# Side-chain swaps in a nanobody against the phosphatase KdsC

A tryptophan, set in a loop near helices that carry both acidic and nonpolar side chains, is the landmark of the site examined here. The target is 3-deoxy-D-manno-octulosonate 8-phosphate phosphatase KdsC from Gammaproteobacteria, and the binder is a 116-residue nanobody. All structures and changes in binding are computed; none is measured.

Target sequence: MGNIDSQIIKKANAVDLLIFDVDGVLTDGGIYISENGEESKRFFAQDGHGIKILQSINVEIAILSGRYSKSVEVRGKELGIKFIIQNSKDKYSDFKKNFMDKYKPENVCFVGDDIVDINLMKDAGLSITVPGANYNDVRKHADWITPRLGGFGAARDVCDLIYYAKKKNGPE

Starting nanobody: QVQLVESGGGLVQPGGRLRLSCAASGFTDSIWAMQWYRQSPGTERELVAAISAEGGPTDYGDSVKGRFTISRDNAKTTVYLEMNSLKPEDTATYYCSAAVFFFIYWGRGTQVTVSS

Predicted starting complex, target first:
């Protein structure tokens, strides 16, 4: 029988800030580059709905990406995401710089899929990865692996987990 | 009662082929995704292959790309893993999983052993 570990529910209930990587999480990792050097990405509509639902219950959403793409800026602004950090050379440093004055690590959920994400995953209260993240070190530092693939509902699964945890347990 | 039953495991020589099956039953809600994972003693489970509910996008672990193929039947209650060009490194217990909403269900696993 399929169950969610009670410790995962407890960690999800505590989340006040949800930080997404982009490539391989909000997307399938595909990067479409035109002859003119224009870059585009494919986003999944259900992920956006999940983000809006969490914003409605005062969970802050952020994007933290090592790559720059205008399409990420456009998508993030469309979703009302206030913190869109791209071109990060060190995601943990950028997390500390931009968020630690407002958010304790135990209240942060980070969703990542690659080796560069591990330092932030170690410190976040809830660390999540996706099925396509096959590096043992990434998986070792993840509390939860989403049922769906990046770009095909993984971010929605995270949003639904946090929403479920907050609704079921309620603020006390 | 929800159930996932793996079959098709066994002993095979290097370079050989196997086909794993996973039959899902007892699910009252639509299955959103099905996956194959594997685990060797002393390691964590790793993704082998994933397929979406609509038989659309698939993904594979780096070590199996080009050798393994995941597919689903038309009724979408059985998932298959075609395993070609098997290597000793593929020796593991292979687990089927199914996702309904954000809940993950696991089968009991089937052993694959690749050995001379």
């Amino acid at each position: 029988m399929g169950n969610i570990d009670s410790q995962i529910i407890k960690k999800a209930n505590a989340v006040d800030l949800l930080i997404f990587d982009v490539d391989g999480v909000l997307t399938d990792g595909g990067i479409y580059i035109s002859e003119n050097g224009e870059e585009s990405k494919r986003f999944f509509a259900q992920d956006g709905h999940g983000i809006k639902i969490l914003q409605s219950i005062n969970v802050e959403i952020a994007i933290l990406s090592g790559r720059y793409s205008k399409s990420v800026e456009v998508r993030g602004k469309e979703l009302g995401i206030k913190f869109i950090i791209q071109n990060s050379k060190d995601k943990y440093s950028d997390f500390k710089k931009n968020f630690m004055d407002k958010y304790k690590p135990e209240n942060v959920c980070f969703v990542g899929d690659d080796i560069v994400d591990i330092n932030l995953m170690k410190d976040a209260g809830l660390s999540i990865t996706v099925p396509g993240a096959n590096y043992n070190d990434v998986r070792k530092h993840a509390d939860w692996i989403t049922p769906r693939l990046g770009g095909f509902g993984a971010a929605r699964d995270v949003c639904d987990l946090i929403y479920y945890a907050k609704k079921k347990n309620g603020p006390e | 009662q929800v159930q996932l039953v793996e079959s098709g495991g066994g002993l095979v020589q290097p370079g050989g082929r196997l086909r794993l099956s996973c039959a899902a039953s007892g699910f009252t809600d639509s299955i959103w995704a099905m996956q194959w994972y594997r685990q060797s003693p002393g390691t964590e489970r790793e993704l082998v292959a994933a397929i979406s509910a609509e038989g659309g996008p698939t993904d594979y672990g780096d070590s199996v790309k080009g050798r393994f193929t995941i597919s689903r039947d038309n009724a979408k209650t059985t998932v298959y893993l075609e395993m070609n060009s098997l290597k000793p490194e593929d020796t593991a217990t292979y687990y089927c999983s199914a996702a309904v909403f954000f809940f993950i269900y696991w089968g009991r696993g089937t052993q694959v052993t690749v050995s001379s």

Numbering runs sequentially along each chain and follows no antibody scheme. Each step modifies the incumbent, the best design so far, and every swap is in the binder. The first incumbent is the starting nanobody, which has no reliable placement on the target.

## 1. Phe101→Ile and Ile104→Phe

With Phe101→Ile and Ile104→Phe in CDR3, the third binding loop, predicted affinity is lower than the incumbent's. An aromatic and a branched side chain trade places, leaving the loop just as hydrophobic. Neither design docks convincingly, so contacts cannot explain the loss.

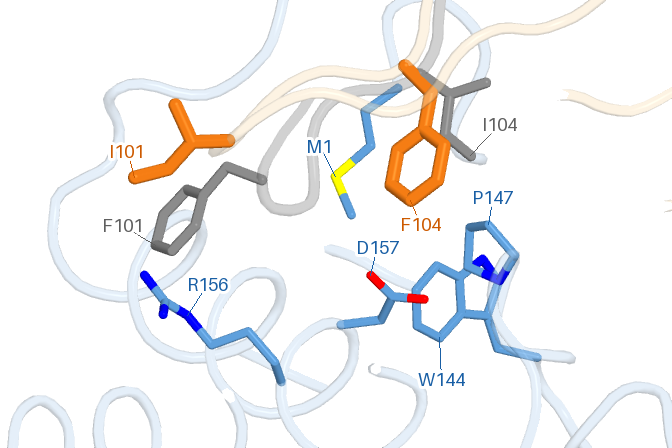
Phe101→Ile and Ile104→Phe near target Trp144, Pro147 and Asp157, with the old binder overlaid on the new pose, old side chains gray, new ones orange and target residues blue. Throughout, dashed lines are the polar contacts of just the one model drawn; the discussion ignores those that don't recur across predictions.

## 2. Phe101→Tyr, Phe102→Tyr and Tyr105→Arg

Per the model, binding after Phe101→Tyr, Phe102→Tyr and Tyr105→Arg moves downward from the incumbent's. Two hydroxyls and a positive charge make CDR3 more polar without establishing a pose.

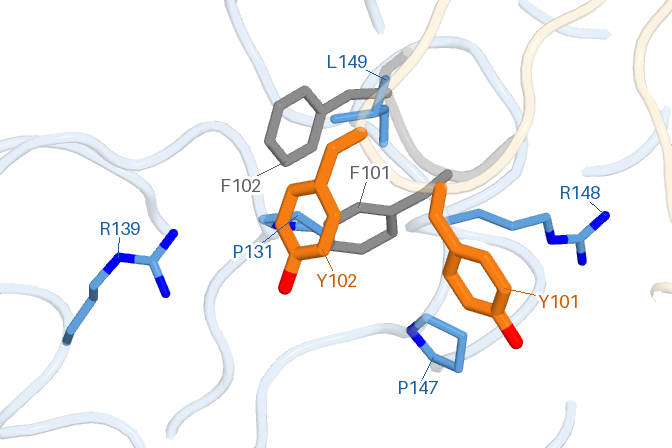
Phe101→Tyr and Phe102→Tyr near target Pro131, Pro147 and Arg148, with the old binder overlaid on the new pose.

## 3. Phe102→His and Tyr105→Trp

If Phe102→His and Tyr105→Trp were made, binding would be expected to suffer. One CDR3 ring becomes smaller and more polar, the other larger, and no dependable contacts show which matters.

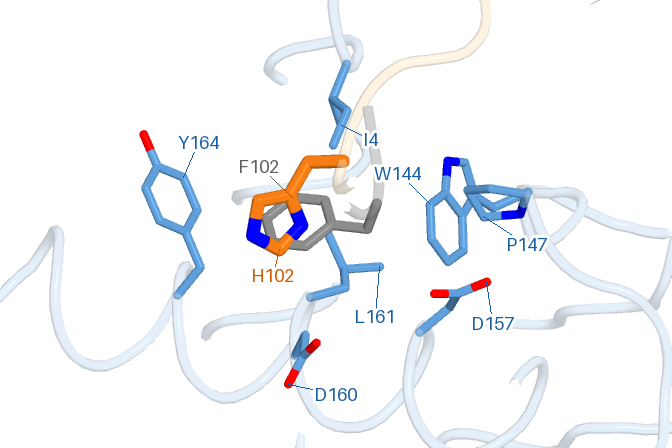
Phe102→His near target Ile4, Trp144, Leu161 and Tyr164.

## 4. Ala50→Lys and Ile104→Phe

For Ala50→Lys with Ile104→Phe, the computed verdict is a loss. CDR2 gains a long, charged side chain and CDR3 another ring, but placement remains uncertain. Phe104 has now appeared in two losing variants, though never alone.

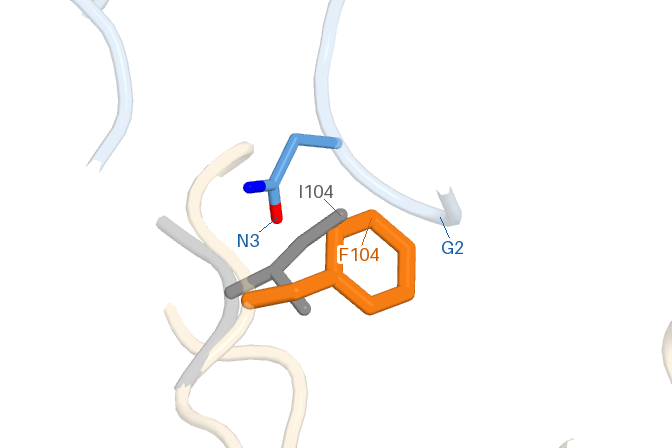
Ile104→Phe near target Gly2 and Asn3, with the old binder overlaid on the new pose.

## 5. Phe101→Asn and Ile104→Val

The variant with Phe101→Asn and Ile104→Val has lower predicted affinity than the incumbent. Both swaps trim nonpolar surface from CDR3, but without a settled pose the cause stays open.

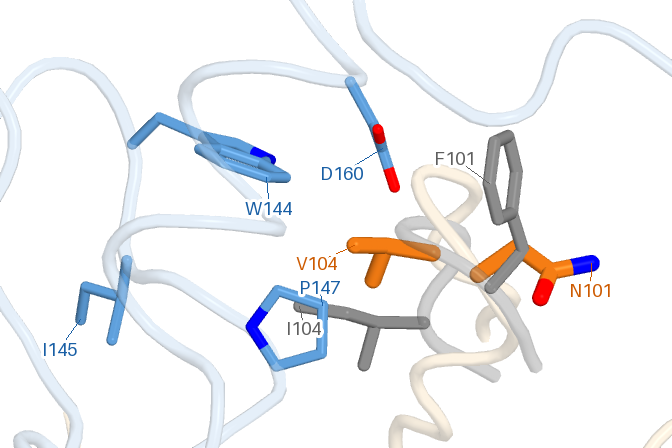
Phe101→Asn and Ile104→Val near target Trp144, Ile145, Pro147 and Asp160.

## 6. Ala99→Thr

After Ala99→Thr, modelled binding moves downward. This lone CDR3 swap adds a branch and a hydroxyl close to the backbone. The position may tolerate bulk poorly, although no reliable contacts confirm this.

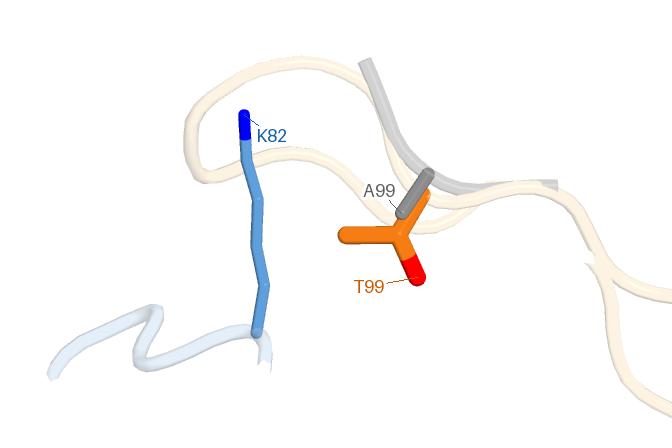
Ala99→Thr near target Lys82, with the old binder overlaid on the new pose.

## 7. Ala50→Ser and Phe102→Tyr

Making Ala50→Ser and Phe102→Tyr is predicted to compromise binding. Each adds a hydroxyl, one in CDR2 and one in CDR3, and the pose is too uncertain to identify partners for them.

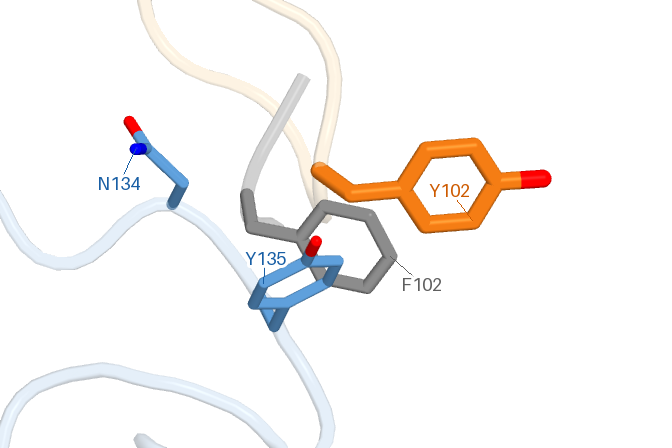
Phe102→Tyr near target Asn134 and Tyr135, with the old binder overlaid on the new pose.

## 8. Phe101→Gln and Phe102→Tyr

Phe101→Gln with Phe102→Tyr registers as a computed loss. Making these neighboring CDR3 residues more polar again yields no trustworthy interface to interpret. The starting nanobody remains the incumbent.

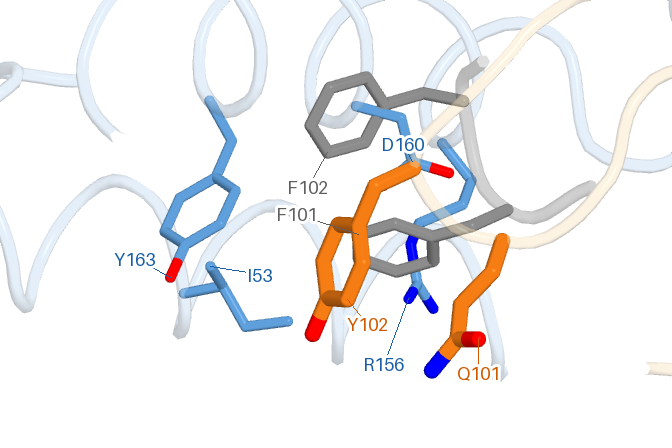
Phe101→Gln and Phe102→Tyr near target Arg156, Asp160 and Tyr163, with the old binder overlaid on the new pose.

## 9. Ala99→Gly

The Ala99→Gly variant's predicted affinity is higher than the incumbent's, and the swap is carried forward. The nanobody now takes a defined pose, with Gly99 just grazing target Pro147.

So faint a contact is unlikely to supply the gain itself. Removing the methyl group may instead make room near the proline or let CDR3 bend differently, and either reading fits the loss with threonine.

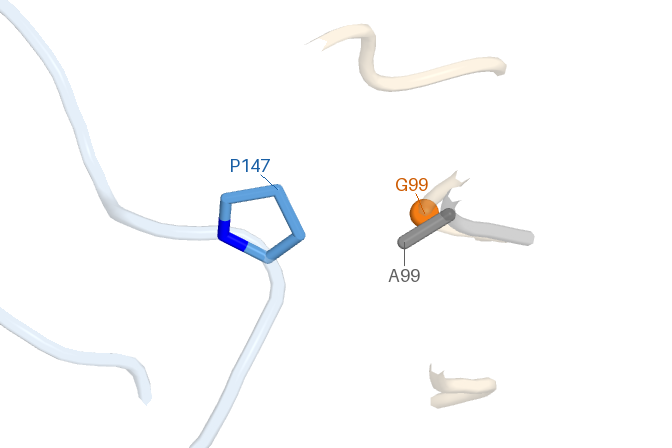
Ala99→Gly beside target Pro147.

## 10. Trp32→Thr and Ile104→His

Per the model, binding after Trp32→Thr and Ile104→His moves upward, and both swaps are kept. Like the isoleucine before it, His104 rests against target Pro147, but its ring also hydrogen-bonds to the backbone of target Ile145. In CDR1, Thr32 only brushes target Arg148, against which the tryptophan packed.

Nearby, binder Phe102 gains contact with target Asp157, while binder Phe101 leaves target Asp160. The new hydrogen bond plausibly helps, but the two swaps are not tested separately.

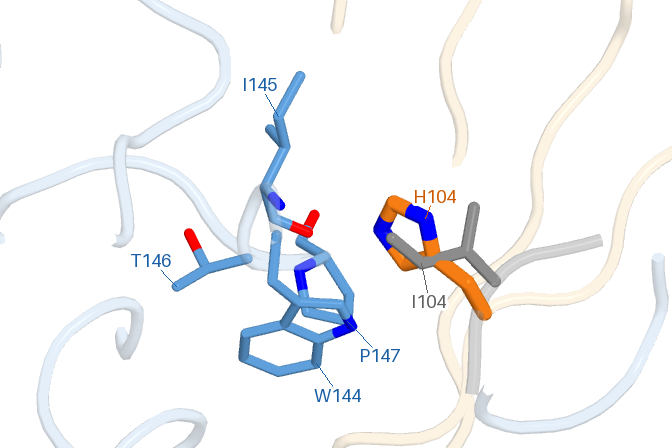
Ile104→His beside target Trp144, Ile145, Thr146 and Pro147.

## 11. Thr32→Tyr, Asp59→Val and Phe102→Pro

If Thr32→Tyr, Asp59→Val and Phe102→Pro were made, predicted binding would be severely compromised, so the incumbent stands. In the incumbent, Thr32 skims target Arg148, Asp59 lies against target Leu149, and Phe102 nestles among target Ile4, Trp144, Asp157, Asp160, Leu161 and Tyr164.

The variant has no dependable pose. Proline is too short to fill that largely nonpolar pocket and also restricts the backbone, making it a likely contributor, though the other swaps may share the blame.

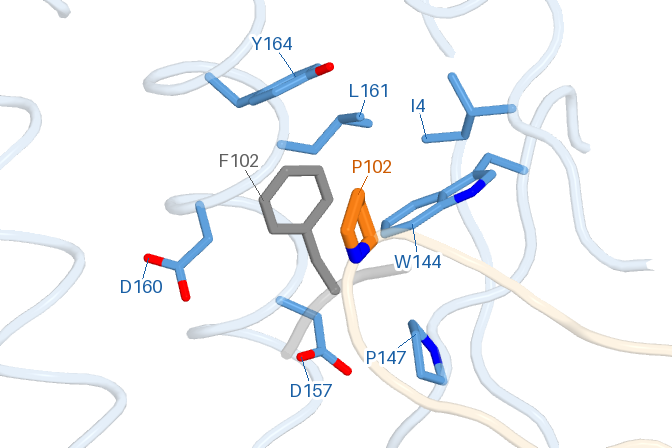
Phe102→Pro among target Ile4, Trp144, Leu161 and Tyr164.

## 12. Ala33→Trp and Phe102→Lys

For Ala33→Trp with Phe102→Lys, the computed verdict is a large loss, and neither is kept. Binder Ala33 sits against target Arg148 and binder Phe102 fills the pocket at target Trp144, whereas the variant cannot be placed reliably. Tryptophan may crowd the arginine, and lysine would bring a charge among nonpolar walls, even with aspartates nearby. Either could explain the result.

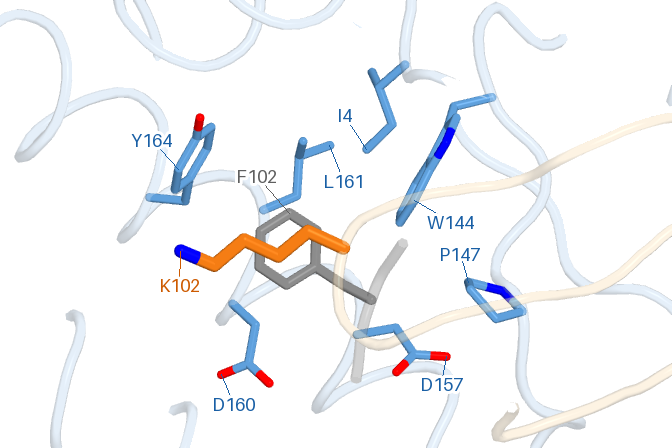
Phe102→Lys among target Trp144, Asp157, Asp160 and Leu161.

## 13. Gly99→Leu and Phe103→Trp

With Gly99→Leu and Phe103→Trp, predicted affinity is far lower than the incumbent's, and the pair is dropped. Before the swaps, Gly99 lightly meets target Pro147 and Phe103 leans on target Ile4; afterward, the pose is unresolved. Both swaps add bulk, and crowding at position 99 would agree with the single swaps there.

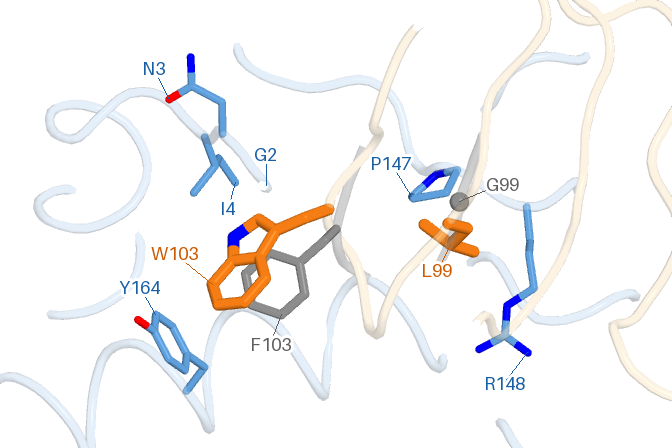
Gly99→Leu and Phe103→Trp near target Ile4, Pro147 and Arg148.

## 14. Phe101→Ser and Phe103→Leu

After Phe101→Ser and Phe103→Leu, modelled binding moves upward, giving a new incumbent. Phe101 makes only glancing contact with target Pro147 and Asp157, whereas Ser101 hydrogen-bonds to target Asp160. Leu103 preserves the packing against target Ile4 with a smaller side chain.

Binder His104 also gains a backbone-to-backbone hydrogen bond with target Asn3, and binder Phe102 loses its packing against target Asp157. A small hydroxyl probably suits the acidic edge of the pocket better than an underused ring, although the gain belongs to the pair.

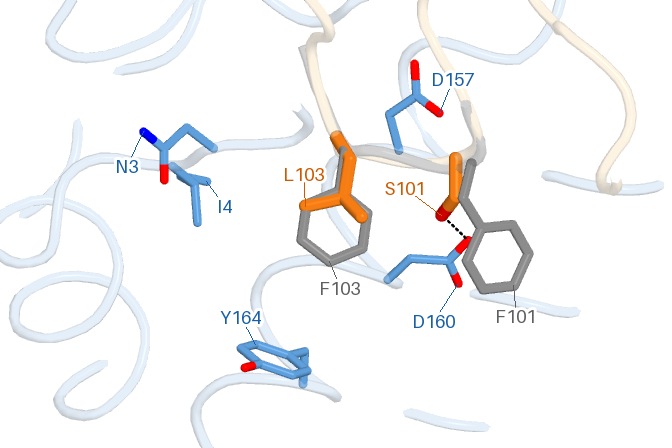
Phe101→Ser and Phe103→Leu near target Asn3, Ile4, Asp157 and Asp160.

## 15. Met34→Tyr and Gly55→Glu

Making Met34→Tyr and Gly55→Glu is expected to improve binding, and both are retained. Neither methionine nor tyrosine at CDR1 position 34 consistently reaches the target. In CDR2, Glu55 grazes target Phe152, where glycine has no lasting contact. These contacts are too slight to explain the gain, though attraction to nearby target Arg42 may contribute.

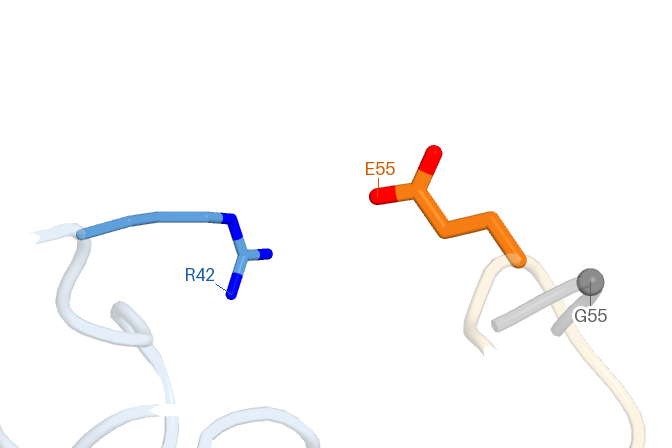
Gly55→Glu near target Arg42.

## 16. Ser30→Lys, Ser52→Thr and Gly56→Asn

Ser30→Lys, Ser52→Thr and Gly56→Asn register as a computed gain and join the incumbent. Unlike serine, which has no stable contact, Thr52 packs against target Arg148 and Phe152 and hydrogen-bonds to the backbone of target Leu149. Position 30 has no steady partner before or after, and Asn56 gives up glycine's faint touch on target Phe152.

Elsewhere, binder Ala33 gains packing against target Pro147, binder Glu54 meets target Phe44 and hydrogen-bonds to target Gln46, and binder Ala50 parts from target Leu149. Threonine's added methyl may help seat CDR2, but its effect is not isolated.

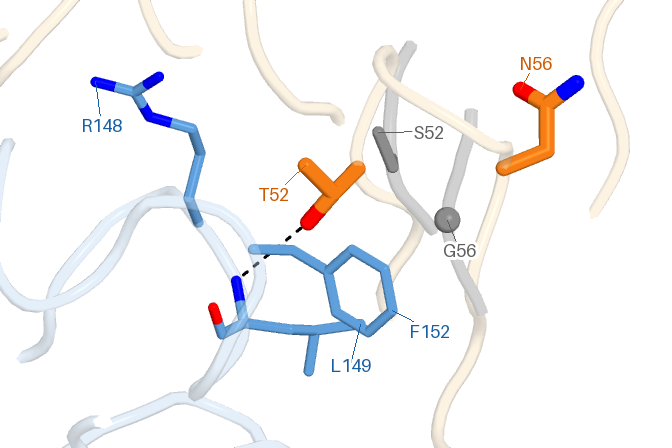
Ser52→Thr and Gly56→Asn beside target Arg148, Leu149 and Phe152.

## 17. Asp59→Ser and Gly99→Val

The variant with Asp59→Ser and Gly99→Val has lower predicted affinity, so the incumbent stays. Asp59 lies against target Gly132, while Ser59 packs against target Pro131 and Leu149 and hydrogen-bonds to that proline's backbone. Val99 presses on target Pro147, which glycine only grazes.

These local additions come with losses. Binder Ala33 leaves target Arg148, and binder Gln35 and His104 lose their hydrogen bonds to the backbones of target Thr146 and Ile145, respectively. Valine may wedge the surfaces apart, consistent with the other swaps at position 99, though Ser59 could also contribute.

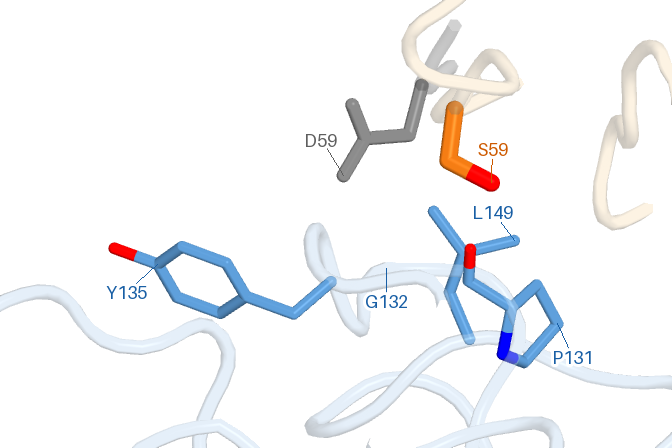
Asp59→Ser near target Pro131, Gly132, Tyr135 and Leu149.

## The resulting design

The design from step 16 is the best overall, with a confidently modelled interface and far better predicted binding than the start. It carries Ser30→Lys, Trp32→Thr, Met34→Tyr, Ser52→Thr, Gly55→Glu, Gly56→Asn, Ala99→Gly, Phe101→Ser, Phe103→Leu and Ile104→His.

Final sequence: QVQLVESGGGLVQPGGRLRLSCAASGFTDKITAYQWYRQSPGTERELVAAITAEENPTDYGDSVKGRFTISRDNAKTTVYLEMNSLKPEDTATYYCSAGVSFLHYWGRGTQVTVSS

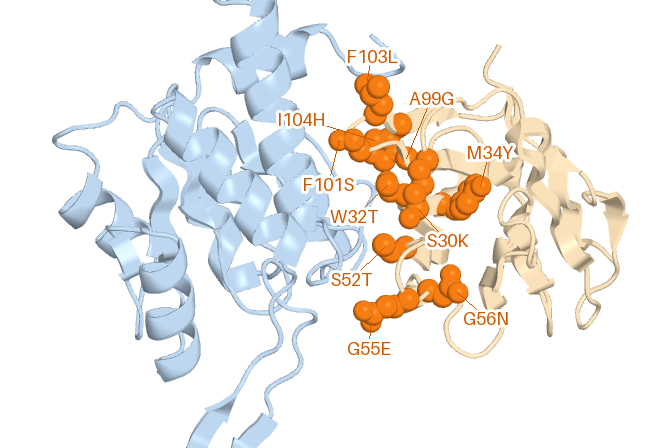
The whole final complex, with the target pale blue, the binder pale orange and side chains that differ from the start as orange spheres.

## What the predictions favor

In CDR3, the predictions favor phenylalanine at position 102, in the pocket formed by target Ile4, Trp144, Asp160, Leu161 and Tyr164. Around it, they favor glycine at 99, a small hydrogen-bond donor at 101 for target Asp160, a medium nonpolar side chain at 103 for target Gly2 and Ile4, and a polar ring at 104 for target Pro147 and the Ile145 backbone. Of the retained swaps, only Ala99→Gly is tested alone.

In CDR1, compact Thr32 and Ala33 fit against target Arg148, while binder Gln35 hydrogen-bonds to the target backbone at Thr146 and Pro147. In CDR2, Thr52 and Pro57 engage target Leu149 and Phe152, Glu54 hydrogen-bonds to target Gln46, and Glu55 forms a salt bridge with target Arg42 in the final complex. Binder Leu47, Ala50 and Asp59 cover the patch around target Pro131 and Gly132.

The predictions argue against bulk at position 99 and against replacing Phe102, since every variant with tyrosine, histidine, proline or lysine there loses, albeit always alongside other swaps. They also disfavor extra local packing that comes at the cost of hydrogen bonds to the target backbone at Ile145 and Thr146.